Biochemist: The target is serine acetyltransferase from Bacteroides, and the binder is a nanobody.

Target: MVVEILHASQWCHKHKFRVGEKLFDGLMHLLCAADIRGCSDIHPSVSFSHGAHGVIINKDAIIGEKCIIGAKVTLGNAFPHGGAPRLGKYVYVGVGAFIGGNIKVADYVVVGANSVLTKDVLEPEVIVAGVPAKVIRKLTDEEKRMLEW

Starting design: QVQLVESGGGLVQAGGSLRLSCAASRRTFDPDVMAWFRQAPGKEREFVAKIRLGIDSTTYGDSVKGRFTISRDKGKNTVYLQMDSLKPEDTAVYYCAALGFDYSNSLPILYLYWGQGTQVTVSS

Predicted complex (target, then binder):
């Protein structure tokens, strides 16, 4: 349901069907309890855990292919500097994490549940966690394989 | 600690079928991916199949594609491997694996847990 509503809104946005775009963005809010808009640069292959409940994605955020976004995740603006996060491919964001500001998150980065990430993560294939988030370890080859398909 | 419990292994004749199951033991473990691997004696562990639990997207290793099917019970952390048209080359210890966040841990990051394995033997 989340992904279908998102893709419908993105289709409306692409074809400049403003009424349809607002309708589906409203349905996302009402049916999924999420602020995820069709104008957002979210790759169609992105999935949402637990029906995206409580997810808030800033419209200027970029989410690359095959990312997984947990419930209650916020991709937000970090006042006063502005901007929104840019996630690479295969980024896995744990439930309740906050990622904020004009930061880049490299491919295969895992963000631990309830973490606060406000600085770039340029090293791929790492797990970051905590408040503030810090690199905890590298992904193992087996973990990386489990995240791919 | 999370425990994965495999069942359904055994001895079967070539051309036969077998169904493996795997269940996760803890409520605080929230897996997003569950998978089957296998290891024959003297060989490296081989990927067999995986499923993304949220969207039921499945992926198979080339050697089992078309013969094996991974599935799951909705609302449970239980997955199945239906193995059809079994060959002697499929003889191995089959391991269940699960990847997800474990909220009982002091640092709730991504964890990969493994089962103890179940023996599958395919006789000619």
């Amino acid at each position: 349901m989340v992904v279908e509503i998102l893709h419908a809104s993105q289709w409306c946005h692409k074809h400049k069907f403003r009424v349809g775009e607002k309708l589906f963005d409203g349905l996302m809010h009402l049916l999924c309890a999420a602020d995820i808009r069709g104008c957002s640069d979210i790759h169609p292959s992105v999935s949402f855990s637990h029906g995206a409940h409580g997810v808030i994605i800033n419209k200027d955020a970029i989410i690359g292919e095959k990312c997984i976004i947990g419930a209650k995740v916020t991709l937000g603006n970090a006042f006063p500097h502005g901007g929104a996060p840019r996630l690479g491919k295969y980024v896995y964001v744990g439930v309740g994490a906050f990622i904020g500001g004009n930061i880049k998150v490299a491919d295969y980065v895992v963000v631990g549940a309830n973490s606060v990430l406000t600085k770039d993560v340029l090293e791929p294939e790492v797990i970051v966690a905590g408040v503030p988030a810090k690199v905890i370890r590298k992904l193992t080859d087996e973990e990386k394989r489990m995240l791919e398909w | 600690q999370v425990q994965l419990v495999e069942s359904g292994g055994g001895l079967v004749q070539a051309g036969g079928s077998l169904r493996l199951s795997c269940a996760a033991s803890r409520r605080t473990f929230d897996p997003d991916v569950m998978a089957w691997f296998r290891q024959a004696p003297g060989k490296e562990r081989e990927f067999v199949a995986k499923i993304r639990l949220g969207i039921d997207s499945t992926t198979y290793g080339d050697s089992v594609k078309g013969r094996f099917t991974i599935s799951r019970d909705k609302g449970k952390n239980t997955v199945y491997l239906q193995m059809d048209s079994l060959k002697p080359e499929d003889t191995a210890v089959y391991y269940c694996a699960a990847l997800g966040f474990d909220y009982s841990n002091s640092l709730p990051i991504l964890y990969l847990y493994w089962g103890q394995g179940t023996q599958v033997t395919v006789s000619s």

Where is the site?

Structural biologist: It spans the target's helix around Met146, the tail ending at Trp149, and loops and strands bearing Tyr92, Val110 and Ile127. Numbering is sequential along each chain, not by antibody convention. All structures and binding effects here are computed and would need experimental testing.

Biochemist: What does D30E/G54I do to the starting design?

Structural biologist: Predicted affinity is higher, making this the current lead. In CDR2, Ile54 reaches target Ser49 and Ile68, where glycine made no lasting contact. That added burial may outweigh CDR1 Glu30 losing aspartate's hydrogen bond to target His50.

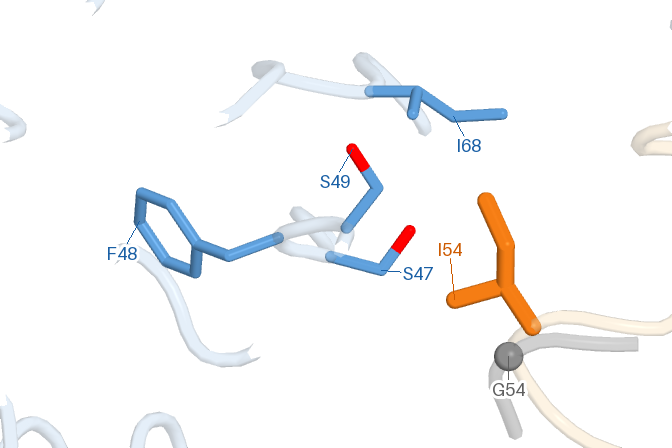
G54I, with the old residue gray, the new orange, and target Ser47, Phe48, Ser49 and Ile68 blue. Dashes in these pictures mark polar contacts in a single prediction; only those that persist from model to model count as bonds in the text.

Biochemist: And I55N/L99F/P108G?

Structural biologist: It is predicted to bind more weakly. Asn55 gives up target Trp149, while Phe99 in CDR3 keeps leucine's helix contacts. Gly108 retains the backbone hydrogen bond to target Ala113 but loses proline's packing there, and may loosen the loop.

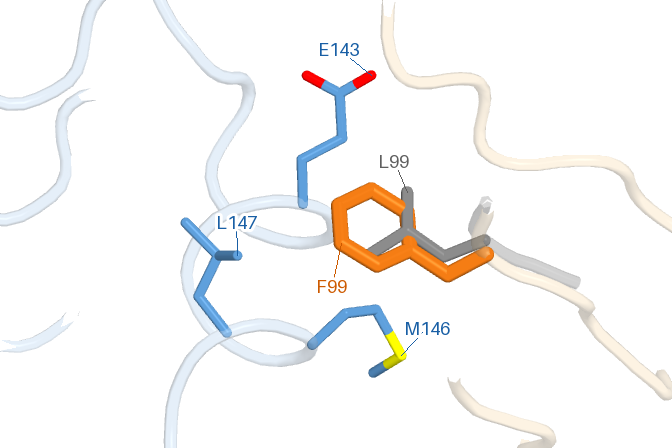
L99F beside target Glu143, Met146 and Leu147.

Biochemist: How about V33L/L112F?

Structural biologist: Predicted binding is about the same, so the current lead stays. Leu33 still meets target Met146, and CDR3 Phe112 adds target Val110, Ile127 and Leu139. However, the nanobody shifts and framework Arg45 loses its salt bridge to target Glu142, perhaps cancelling the gain.

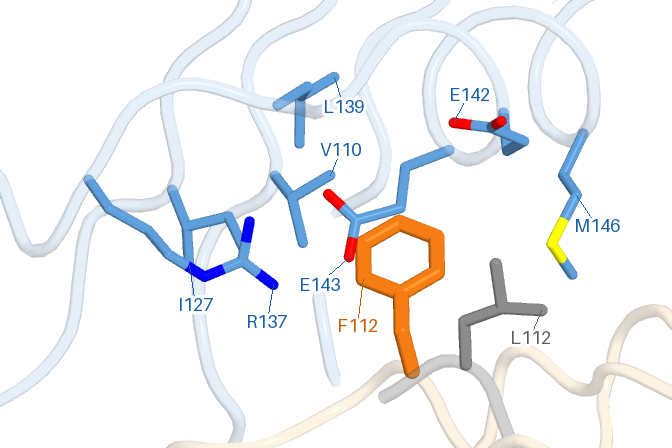
L112F among target Val110, Ile127, Leu139, Glu143 and Met146.

Biochemist: What comes of I55V/L110F?

Structural biologist: Predicted affinity is essentially unchanged, and neither edit is kept. Val55 still touches target Trp149, and CDR3 Phe110, like leucine, rests against target Tyr92, Val110 and Leu147. Both positions seem to tolerate another hydrophobic shape.

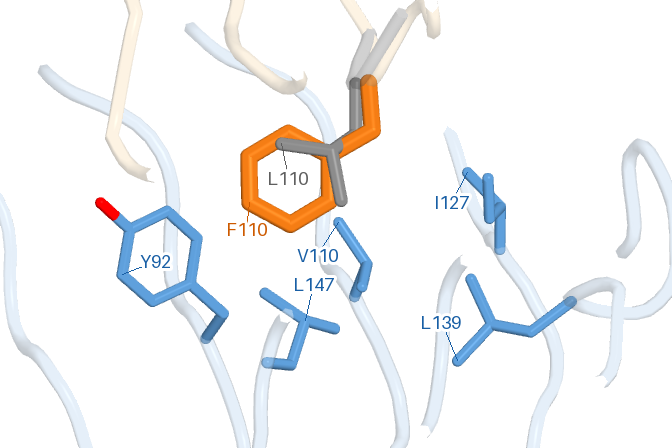
L110F among target Tyr92, Val110, Ile127 and Leu147.

Biochemist: And I54G/L99R/Y103Q?

Structural biologist: This mutant is predicted to bind far worse. It has no reliable pose, so only the old contacts offer clues. Arginine puts a charge where Leu99 lay against target Met146 and Leu147, which is plausibly costly. The other edits replace side chains that touched target Ile68 and Ala113.

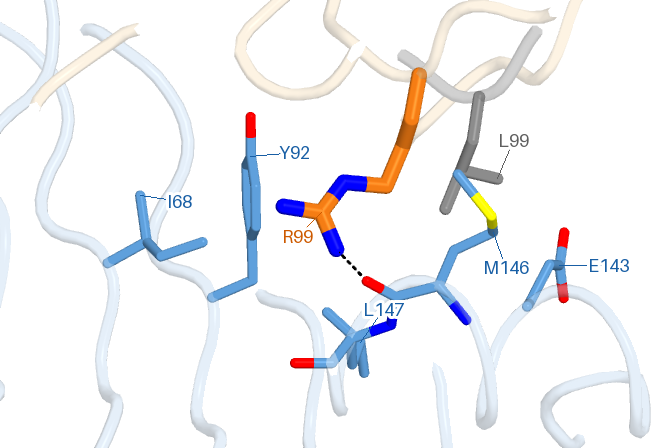
L99R with target Glu143, Met146 and Leu147.

Biochemist: What about Y103K/L107E/L110E?

Structural biologist: Predicted affinity is much lower. The pose moves and all three CDR3 positions disengage: 103 from target Ala113, 107 from target Ile136, and 110 from the patch around target Val110. These nonpolar surfaces probably cannot compensate for stripping water from charged groups.

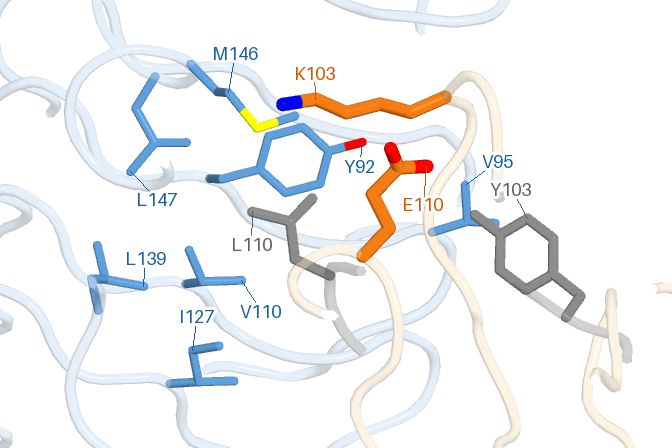
L110E and Y103K with target Tyr92, Val95, Val110 and Leu147.

Biochemist: How does V33T/I55N/S57A fare?

Structural biologist: It is predicted to bind more tightly and becomes the current lead. CDR1 Thr33 keeps valine's contact with target Met146, adds a hydrogen bond to its backbone, and reaches target Trp149. In CDR2, Asn55 leaves that tryptophan, but Ala57 meets it where serine did not. Small side chains seem to suit this corner, though no edit is isolated.

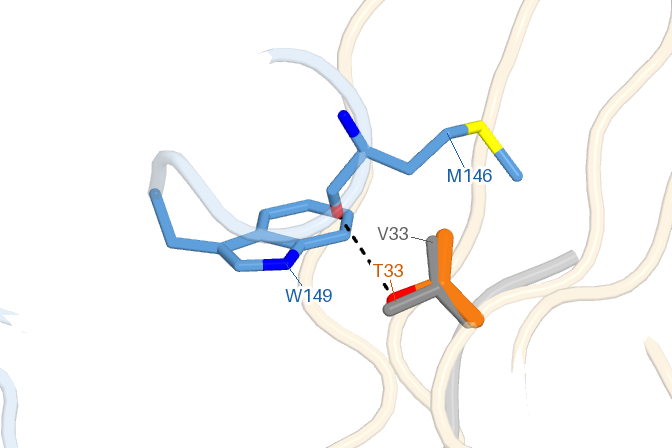
V33T beside target Met146 and Trp149.

Biochemist: And R52F/Y103F/L110K?

Structural biologist: It is predicted to impair binding severely, leaving no dependable pose. CDR2 Arg52 had lain against target Ile68 and Trp149, and Tyr103 against target Ala113. Lysine in Leu110's hydrophobic seat is a likely problem, although losing the arginine could matter too.

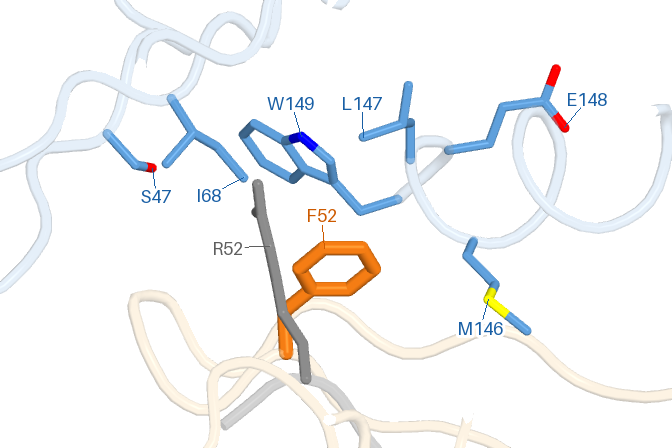
R52F with target Ser47, Ile68 and Trp149.

Biochemist: What happens with T33P/L99A/L110Y?

Structural biologist: It is far inferior by the score, and its placement is uncertain. Proline removes the threonine that hydrogen-bonded to target Met146, alanine shortens the reach toward the helix, and tyrosine brings a hydroxyl to a nonpolar patch. Any of these could contribute.

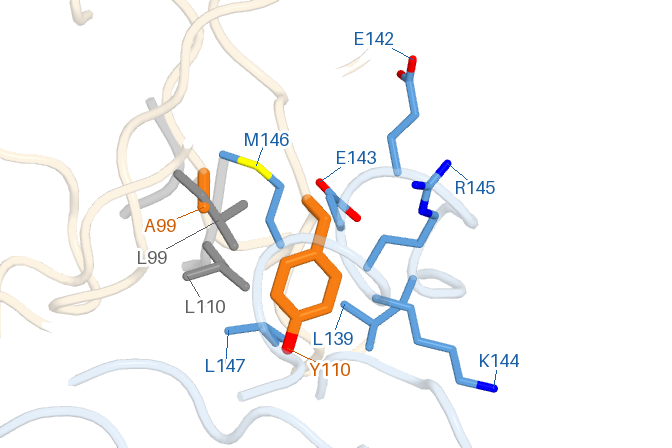
L110Y and L99A laid onto the earlier design's pose, with target Leu139, Glu143, Met146 and Leu147.

Biochemist: And A35Q/F101Y?

Structural biologist: That pair is predicted to bind much more weakly. CDR3 Phe101 covered target Tyr92, Gly94, Val110 and Gly112, of which tyrosine keeps only Tyr92. Gln35 touches target Met146 as alanine did, but framework Phe37 loses that contact, suggesting crowding.

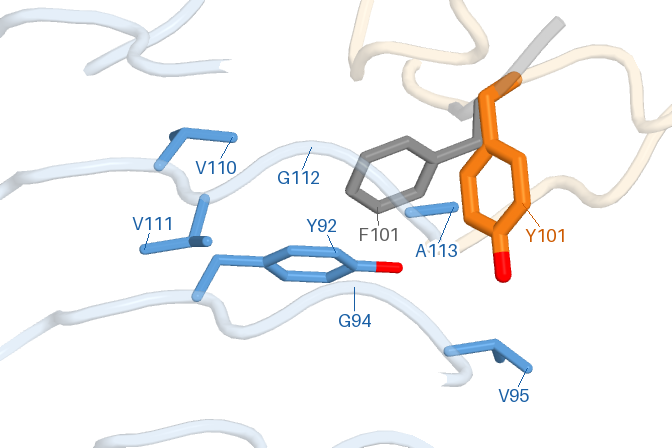
F101Y with target Tyr92, Gly94, Val110 and Gly112.

Biochemist: What about L99F/N105G/L110I?

Structural biologist: These edits are predicted to improve binding and join the current lead. Phe99 presents a broader surface to the same target residues, Glu143, Met146 and Leu147. Ile110 trades target Leu147 for Ile127 and keeps its backbone bond to target Arg137. The pair may fit more snugly, although Thr33 loses its hydrogen bond. Position 105 makes no lasting contact either way.

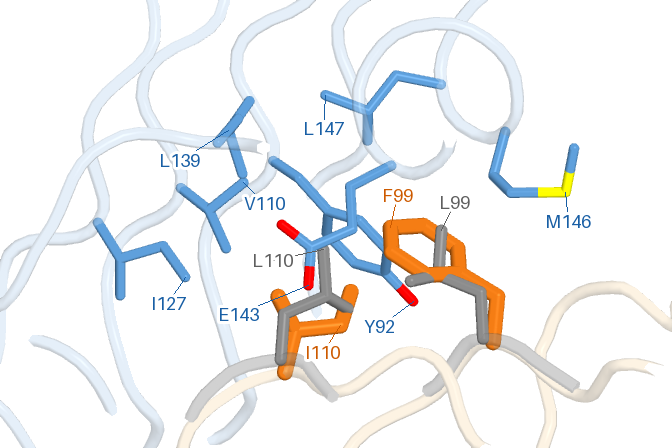
L110I and L99F among target Tyr92, Val110, Ile127, Met146 and Leu147.

Biochemist: How does D32S/I110K/L112V compare?

Structural biologist: Predicted affinity is far lower, with no trustworthy pose. Asp32 had hydrogen-bonded to target Tyr92, and Leu112 had touched target Glu142 and Glu143. Charge at binder position 110 is again suspect, though always accompanied by other edits.

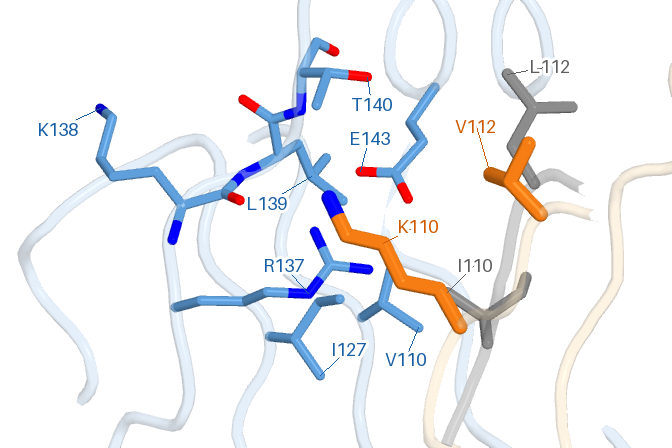
I110K and L112V laid onto the earlier design's pose, with target Val110, Ile127, Arg137 and Glu143.

Biochemist: And R52L/I109L?

Structural biologist: It is predicted to bind far worse. Leu52 preserves contact with target Ile68 and Trp149 but cannot make arginine's hydrogen bond to target Ser47. CDR3 Leu109 leaves target Ile127 and only grazes Ala129. Both polar bonding and side-chain branching may matter.

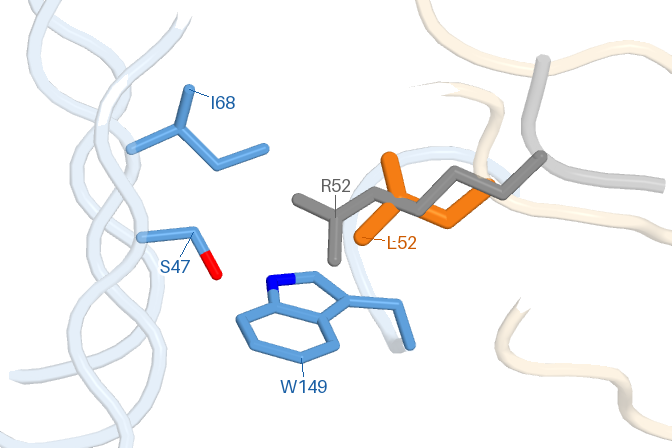
R52L beside target Ser47, Ile68 and Trp149.

Biochemist: What does F99M/F101Y do?

Structural biologist: It is inferior by the score. Met99 keeps the helix contacts, but binder Phe37 loses its own. Tyr101 gains hydrogen bonds to the backbone of target Gly94 and Val111 while leaving Val110. Those bonds may not repay the cost of burying a hydroxyl.

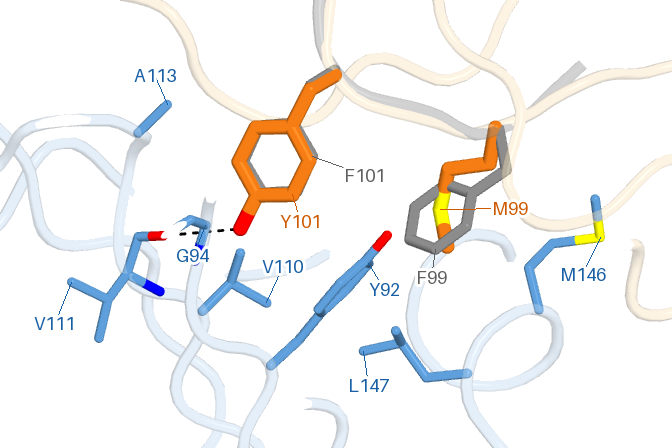
F101Y and F99M with target Tyr92, Gly94, Val111, Met146 and Leu147.

Biochemist: How about E30L/F101M?

Structural biologist: It is predicted to impair binding. In the current lead Glu30 does hydrogen-bond to target His50, which leucine's side chain cannot. Met101 loses target Gly94 and Val110, perhaps because a flexible chain covers this surface less well than a flat ring.

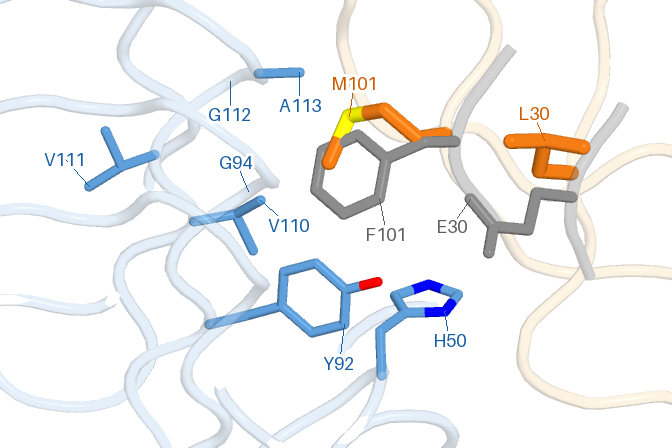
F101M and E30L with target His50, Tyr92, Gly94 and Val110.

Biochemist: And D32W/F101M/P108M?

Structural biologist: Predicted affinity is lower. Trp32 touches target Tyr92 without aspartate's hydrogen bond, and Met101 merely brushes the loops that phenylalanine covered. Met108 preserves proline's contacts with target Ala113, so the other edits look likelier causes.

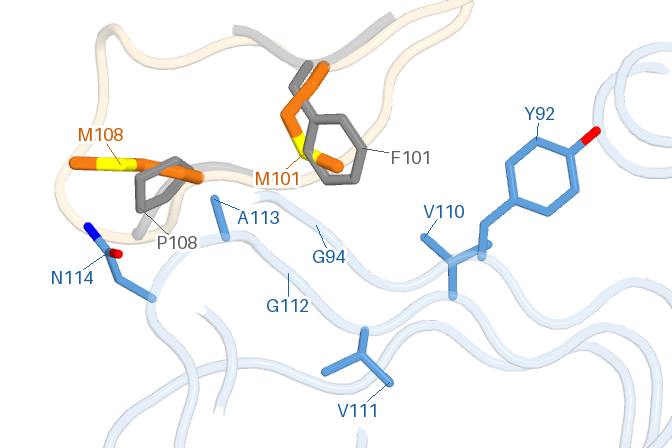
F101M and P108M with target Tyr92, Gly94, Val111 and Ala113.

Biochemist: Which design is best overall?

Structural biologist: The one carrying D30E/V33T/G54I/I55N/S57A/L99F/N105G/L110I. It is predicted to bind far better than the start, with a confidently modelled interface.

Final design: QVQLVESGGGLVQAGGSLRLSCAASRRTFEPDTMAWFRQAPGKEREFVAKIRLINDATTYGDSVKGRFTISRDKGKNTVYLQMDSLKPEDTAVYYCAAFGFDYSGSLPIIYLYWGQGTQVTVSS

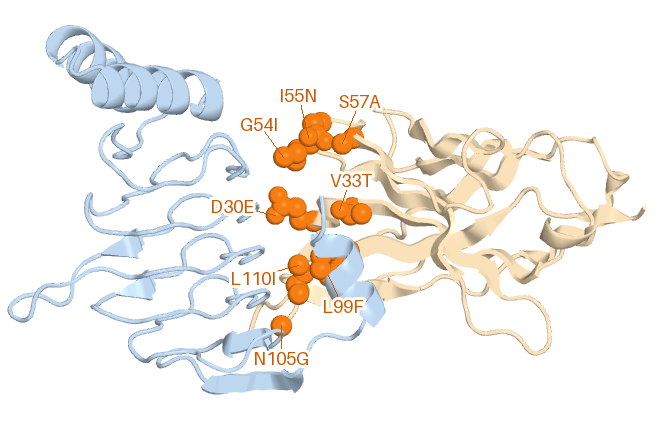
The final complex, with the target pale blue, the binder pale orange, and side chains that differ from the start as orange spheres.

Biochemist: What does this target want from a binder?

Structural biologist: The predictions favor a hydrophobic CDR3: Phe99 against the target helix, Phe101 across target Tyr92 and the nearby glycines, and Ile109 and Ile110 against target Ile127. Backbone hydrogen bonds from binder positions 108 and 110 anchor that loop. Around it, they favor small Thr33 and Ala57 beside target Trp149, and polar Glu30, Asp32 and Arg52 bonding to target His50, Tyr92 and Ser47, respectively.

They disfavor charge at binder positions 99 and 110, tyrosine or methionine at 101, glutamine at 35, and hydrophobic replacements for Arg52. Because every mutant combines edits, each of these preferences remains an inference.